Single replacements in a nanobody against a Bacteroidota translation initiation factor

Target, a translation initiation factor from Bacteroidota (possibly one domain of it): MKKRPPSGMGGLVYSTNRATTTASNPATLPPQQQDLRIHLDRLKGNKEVTRIVGFVGKEADLEDLGRTLKSKCGVGGNTKDGVILLQGDHRDKVLAFIEKAKRRRQTRAPTA

Starting nanobody, numbered sequentially along the chain and not by an antibody scheme: EVQLVESGGGLVQAGGSLRLSCVASGIDLSKVMQAWYRQPPGNERDWVATIFFGSPYYADSVKGRFTVSRDNAKNTLYLQMNSLEPEDTATYYCWDLFYSIWGQGTLVTVSS

Backbone model:
């Protein structure tokens, strides 16, 4: 028995409720414990989509992150099933945003 | 124009309390993440506390003594500091992830 949860009768469908969100416990993980991964998908007609996966936390927080990244990148997209999709190739902007969120130390900012 | 302004620093006795405020103008603090950092004299800015999607996170050295909160109606981030110790002496900075901006800082000096 791989991934067979003992509780609940209908629990066999591992796509239901808490089984698929075991990584989304009651608290959203701190930024430093998130292992977000950024992919570029190429679609028909030279369309590109930036796909962000690996968020661990509340679904509402994932939706907020998706809205924030759409605003930061100035593009459309959607958020579903633990995945954020952004129209176009925005890997560099998303990576920079994530890296800034994870920093525990900041070198001194240059003074004017 | 986007700006963060810290206030509430000062001289306080060890064991005392202080509340820092960070008032934002030109930005909406409800977007994803803000943090407090502190820079002891002669050192780098070290992370103190984060609000990430409304959930607080703390450095081990301040956990249980400091509380970060956000008042979206006043567009203000707070840091309540209790049981202050001389090692808490530093310039405290507010930081916003979305715009990647810092305030100018407010000095906290804790005397024995």
């Amino acid at each position: 028995m791989k991934k067979r949860p003992p509780s609940g009768m209908g629990g066999l469908v591992y796509s239901t409720n808490r089984a698929t969100t075991t990584a989304s416990n009651p608290a959203t993980l701190p930024p430093q414990q998130q292992d977000l991964r950024i992919h570029l998908d190429r679609l028909k007609g030279n369309k590109e989509v930036t796909r962000i996966v690996g968020f661990v936390g509340k679904e509402a927080d994932l939706e907020d992150l998706g809205r924030t990244l759409k605003s930061k990148c100035g593009v459309g997209g959607n958020t579903k099933d633990g995945v954020i999709l952004l129209q176009g190739d925005h890997r560099d902007k998303v990576l920079a945003f994530i890296e800034k969120a994870k920093r525990r130390r900041q070198t001194r900012a240059p003074t004017a | 124009e986007v700006q963060l302004v810290e206030s509430g620093g000062g001289l306080v006795q060890a064991g005392g309390s202080l509340r820092l405020s960070c008032v934002a103008s030109g930005i909406d603090l409800s977007k994803v993440m803000q943090a407090w950092y502190r820079q002891p004299p002669g050192n780098e800015r070290d992370w103190v506390a984060t609000i990430f999607f409304g959930s607080p996170y703390y450095a081990d050295s301040v956990k249980g003594r400091f509380t970060v909160s956000r008042d979206n109606a006043k567009n203000t981030l707070y840091l309540q500091m209790n049981s202050l110790e001389p090692e808490d002496t530093a310039t405290y900075y507010c930081w916003d992830l979305f715009y990647s901006i810092w305030g100018q800082g407010t000095l906290v000096t804790v005397s024995s």

All structures and effects on binding described here were predicted by computation, and none was measured.

The first variant, F98→H in CDR3, was a much poorer predicted binder than the starting design, which served as the reference. The binder's F98 had rested against target T68, S71 and K72 and made a backbone hydrogen bond to K72. With histidine, the complex could not be modelled reliably, so no new contacts could be read. A smaller, more polar ring offers less nonpolar surface, which may have mattered in this sequence, but the contacts did not establish a cause.

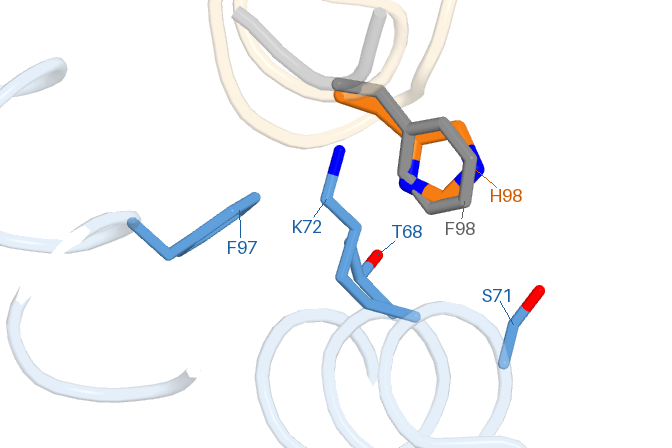
F98→H beside target T68, S71, K72 and F97, with the old side chain in gray, the new one in orange and target residues in blue. The close-ups each come from a single predicted structure, whose polar contacts are dashed; a bond that most other predictions lack is treated as absent in the text.

M33→L in CDR1 was predicted to impair binding severely. The methionine had lain against target P31 and A101, a small nonpolar patch, and the leucine variant had no dependable placement on the target. Both side chains are hydrophobic, so the likely difference was shape: methionine is slender and flexible, whereas leucine branches and reaches less far.

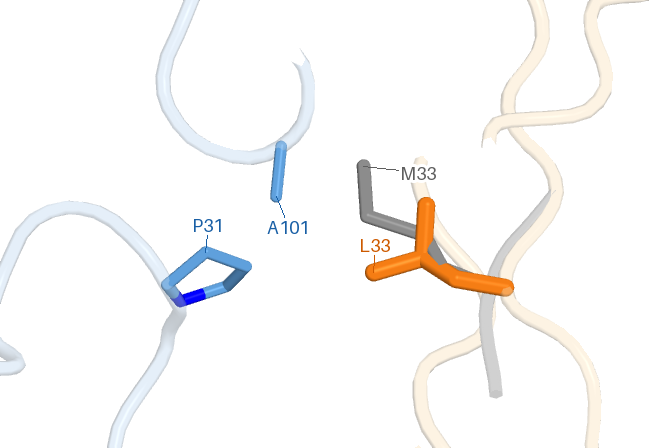
M33→L, overlaid on the reference pose, with target P31 and A101.

Y57→M in CDR2 was far inferior by the score. The tyrosine had packed against target P30 and formed a hydrogen bond to the backbone of target T28. The variant's binding mode was uncertain. Proline rings sit well against aromatic faces, and methionine, with neither a ring nor a hydroxyl, probably could not reproduce that fit.

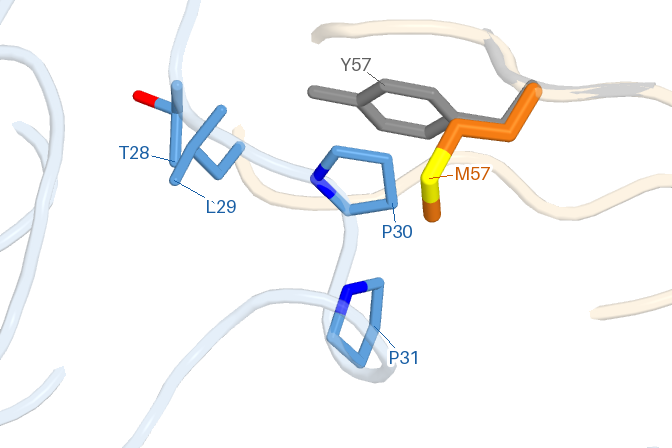
Y57→M, overlaid on the reference pose, with target T28, L29, P30 and P31.

S100→K in CDR3 gave a poorer predicted binder. The binder's serine had been hydrogen-bonded to the target's K100, which happens to share its number. No trustworthy complex emerged with lysine. The replacement would have brought two positive charges together, so repulsion was a plausible explanation.

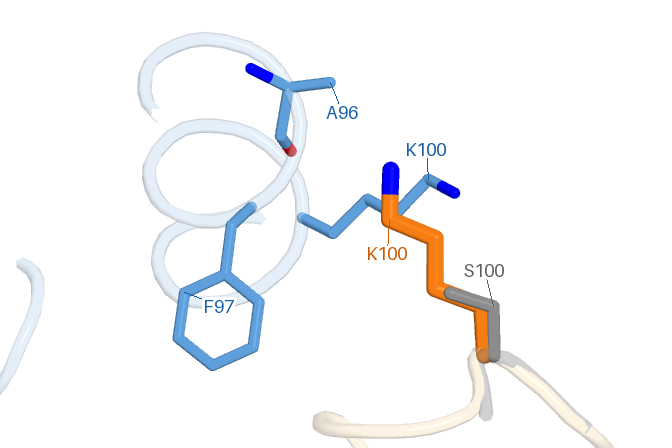
S100→K, overlaid on the reference pose, with target A96, F97 and K100.

F53→S in CDR2 was predicted to be very harmful. The phenylalanine had covered target F55 and L65 and also touched D61 and D64, on and beside a helix. The serine variant could not be placed with confidence. So short and polar a side chain would presumably leave the hydrophobic part of this patch uncovered.

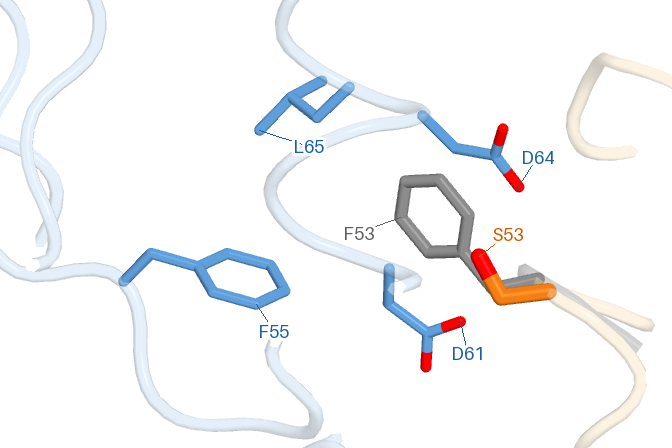
F53→S, overlaid on the reference pose, with target F55, D61, D64 and L65.

With L97→G in CDR3, the nanobody became a much poorer predicted binder. The leucine had fitted against target F97, K100 and A101, along one side of a helix. The model did not settle on a complex for the variant. Glycine removes the side chain and makes the backbone more flexible, and either effect could have contributed.

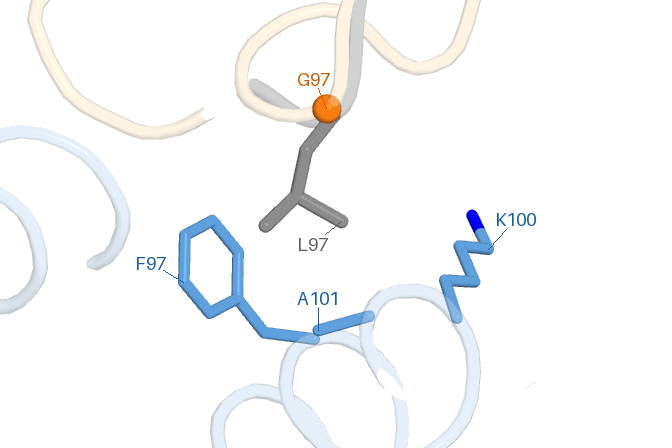
L97→G, overlaid on the reference pose, with target F97, K100 and A101.

L97→Y was predicted to impair binding heavily as well, again without a reliable arrangement of the two chains. Tyrosine had ample surface to replace the leucine's contacts with target F97, K100 and A101, but it is longer, flatter and polar at the tip. Taken with the glycine result, this suggested a space suited to a medium-sized aliphatic side chain.

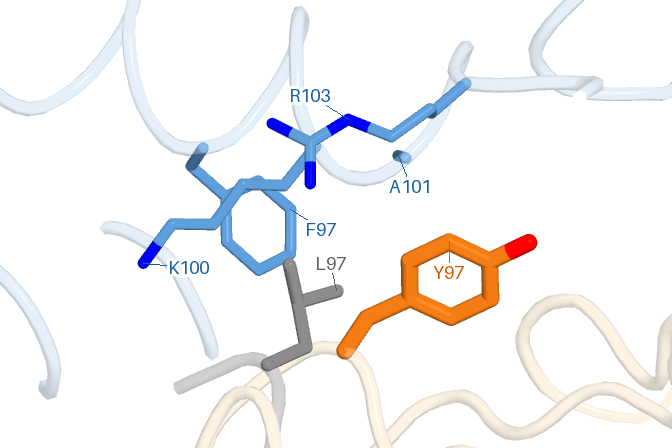
L97→Y with target F97, K100, A101 and R103.

S100→T was predicted to be harmless, leaving the outcome about level with the reference. The serine's hydrogen bond to target K100 gave way to packing between the threonine and that lysine. Elsewhere, the binder's framework R45 gained packing against target Q106. The new contacts may have offset the lost bond. With no clear gain, the replacement was not kept.

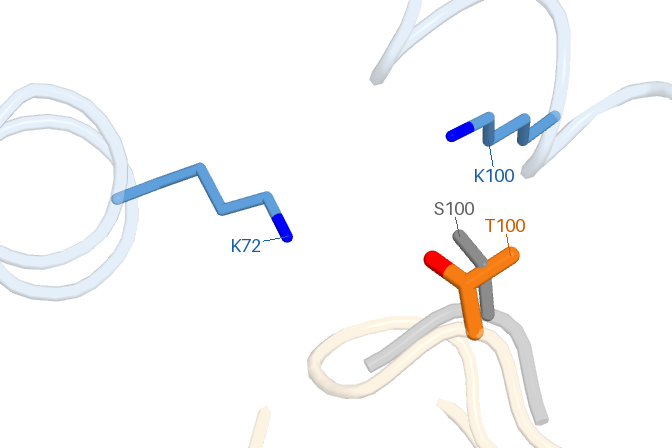
S100→T with target K72 and K100.

F98→N was far inferior by the score. The phenylalanine's contacts with target T68, S71 and K72 could not be compared with new ones, because the variant's placement was too uncertain. Asparagine can form hydrogen bonds, but it lacks a ring to lay against the helix and the aliphatic stem of K72. That missing surface may have been the cost.

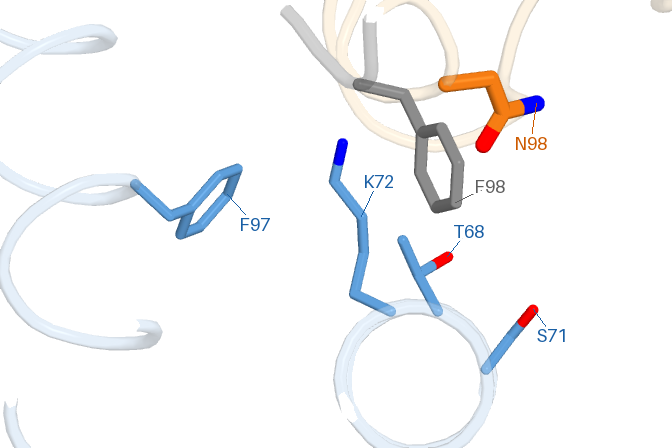
F98→N with target T68, S71, K72 and F97.

V32→T in CDR1 produced a far poorer predicted binder. The valine had touched target T68, and the threonine variant yielded no credible complex. The two side chains have almost the same shape, with a hydroxyl in place of a methyl. The result hinted at a need for a nonpolar residue here, although so modest a contact did not fully explain so large a drop.

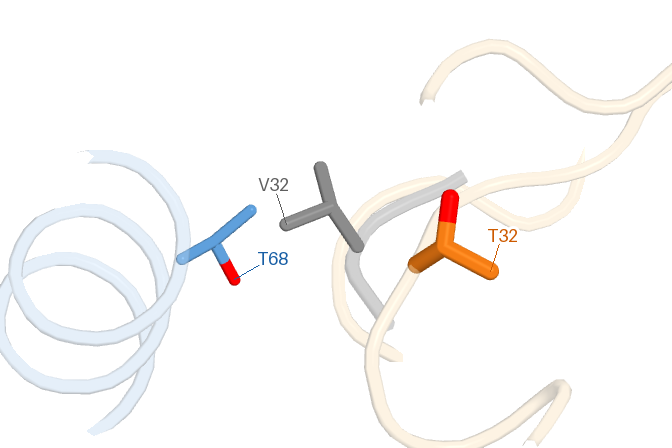
V32→T, overlaid on the reference pose, with target T68.

Y57→N was predicted to be strongly harmful, and the variant's position on the target remained unresolved. Asparagine could in principle donate a hydrogen bond, as the tyrosine had to the backbone of target T28. It is much shorter, however, and probably could neither reach that backbone nor cover target P30.

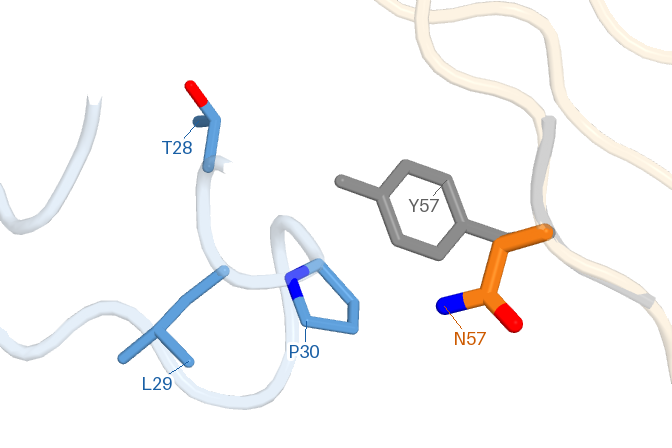
Y57→N, overlaid on the reference pose, with target T28, L29 and P30.

Y57→A was also far inferior by the score, with no well-defined complex. Alanine left only a methyl where the tyrosine had met target T28 and P30. Flexible, polar and small substitutes had now all fared badly, which pointed to a need for the large aromatic side chain. None of them separated the contribution of the ring from that of its hydroxyl.

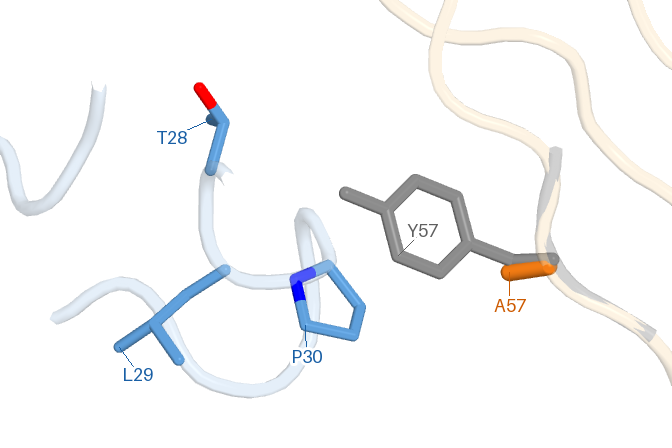
Y57→A, overlaid on the reference pose, with target T28, L29 and P30.

W95→A in CDR3 was predicted to impair binding greatly. The tryptophan had packed against target K100, whose long aliphatic stem suits a broad indole ring. The alanine variant could not be positioned reliably. Removing the ring probably cost that contact and may also have deprived the binder's own loop of support.

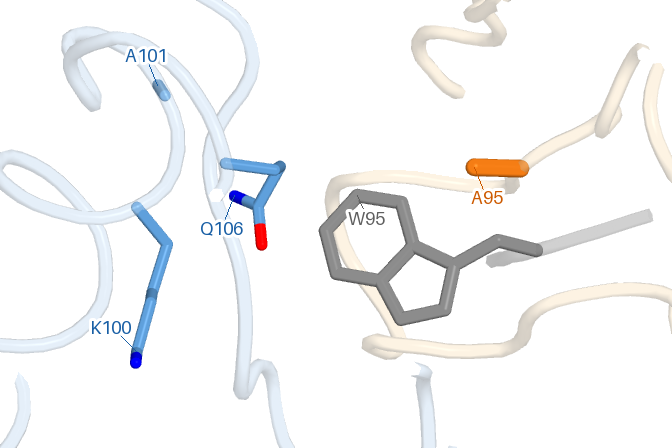
W95→A with target K100, A101 and Q106.

S100→D gave a better predicted binder. Where the serine had made a hydrogen bond to target K100, the aspartate packed against the lysine and formed a salt bridge with it. The binder's Y37 lost its packing against target Q106, but the balance was still favorable. Charge pairing was the likely source of the gain, consistent with neutral threonine changing little and positive lysine doing worse. This variant became the reference, and D100 was carried forward.

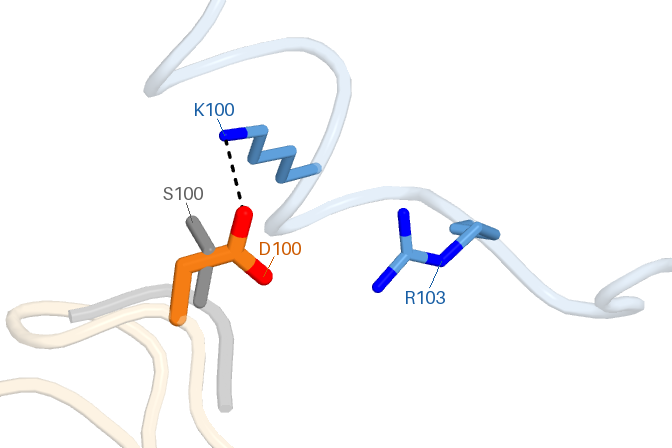
S100→D with target K100 and R103.

F53→H was a much poorer predicted binder than the new reference. The phenylalanine had occupied the patch around target F55 and L65, and the histidine variant had no convincing binding mode. Keeping a ring was not enough, even with the acidic target residues D61 and D64 nearby as possible polar partners. As with serine, the loss of hydrophobic surface was the probable reason.

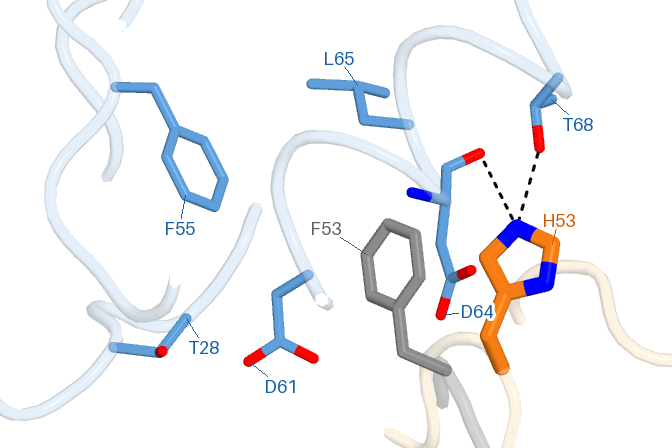
F53→H with target T28, F55, D61, D64, L65 and T68.

K31→Q in CDR1 made essentially no difference by the score. The lysine had only grazed target D64, and the glutamine made no persistent contact with the target. Despite the opposite charges, the lysine and aspartate apparently contributed little as a pair. The reference kept K31.

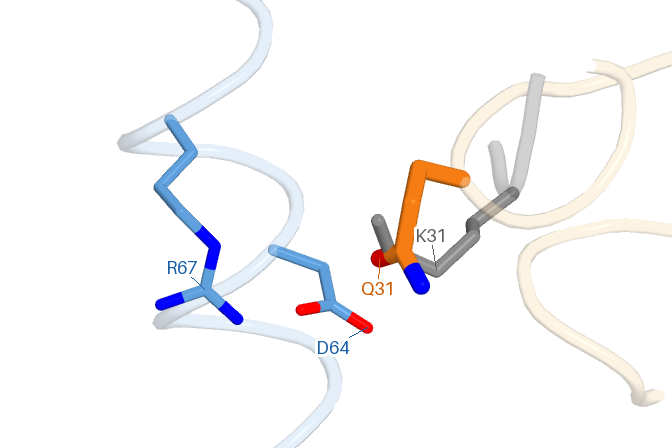
K31→Q with target D64 and R67.

F52→Y in CDR2 was predicted to be harmful. Phenylalanine and tyrosine both packed against target T28 and P31, so the contacts did not explain the decline. The added hydroxyl found no hydrogen-bond partner on the target, and it may have been costly to accommodate there.

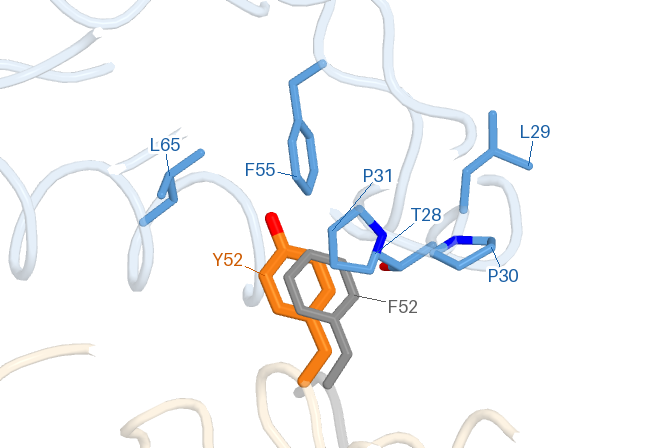
F52→Y with target T28, L29, P30, P31, F55 and L65.

D100→Q was far inferior to the reference by the score. The binder's aspartate had packed against target K100 and paired with its charge, whereas the glutamine variant gave no dependable complex. Glutamine cannot form a salt bridge, but neutral serine and threonine had both supported a well-defined interface. Its greater length may therefore have added to the penalty, as that of lysine might have done earlier.

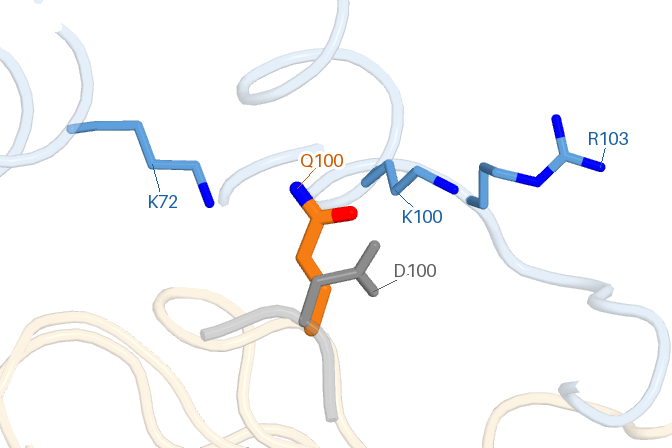
D100→Q with target K72, K100 and R103.

F98→H, now made on the reference carrying D100, was predicted to improve binding. The histidine preserved the phenylalanine's packing against target T68 and K72 and the backbone hydrogen bond to K72. Packing against target S71 became a hydrogen bond, and the binder's V32 gained contact with target L65. An imidazole offers both a flat ring and polar nitrogens, which plausibly suited this partly polar stretch of helix.

The same replacement had been very harmful by the score when the binder carried S100, so its predicted effect depended on the background. The D100 salt bridge may have steadied CDR3 enough for histidine to make its bond, although the contacts did not demonstrate this. H98 was kept.

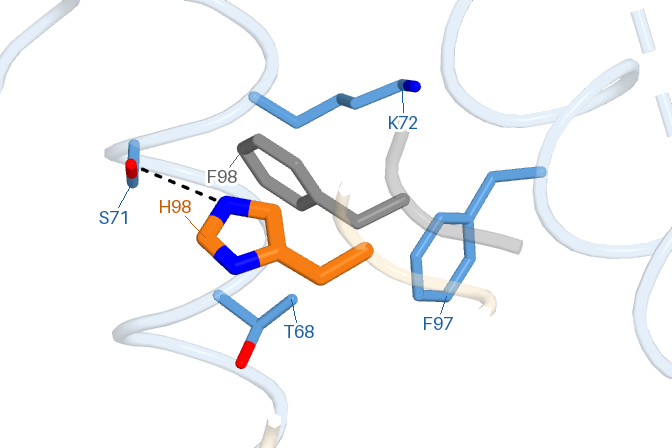
F98→H in the D100 background, with target T68, S71, K72 and F97.

The best design overall carried S100→D + F98→H. It was a far better predicted binder than the starting nanobody, and its interface was modelled with confidence.

Final sequence: EVQLVESGGGLVQAGGSLRLSCVASGIDLSKVMQAWYRQPPGNERDWVATIFFGSPYYADSVKGRFTVSRDNAKNTLYLQMNSLEPEDTATYYCWDLHYDIWGQGTLVTVSS

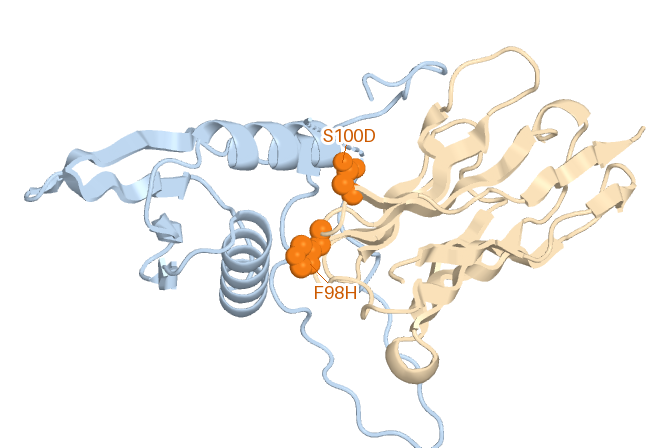
The whole final complex, with the target in pale blue, the binder in pale orange and the side chains that differ from the start as orange spheres.

For this target, the predictions favored closely fitted nonpolar side chains across CDR1 and CDR2. These were the binder's V32 against target L65 and T68, M33 against P31 and A101, F52 against T28, P30 and P31, and F53 against F55, D61 and L65. Tyrosine was preferred at binder position 57, where it covered target P30, although its hydrogen bond to T28 was absent from the final model. Binder position 31 tolerated the loss of its charge.

In CDR3, the predictions favored a large aromatic residue at 95, against target K100 and R103, and a medium aliphatic one at 97, against target F97, K100 and A101. Binder position 100 did best with a short acidic side chain paired with the target's K100. Position 98 appeared to need a ring against target T68, S71 and K72, with histidine preferred only alongside D100.

The framework also held the target's loop from R103 to T107. The binder's R45 and W47 made backbone-to-backbone hydrogen bonds with target Q106 and R104, while E44 and D46 formed salt bridges with target R105. Binder Y37 bonded to the backbone of target R103, and W102 lay against target Q106. These positions were never varied, so their importance rested on the modelled contacts alone.

The predictions disfavored more polar side chains at binder positions 32, 52 and 53, leucine at 33, and removal of the ring at 57, 95 or 98. They also disfavored glycine or a bulky aromatic at 97, and a long neutral or positive side chain at 100.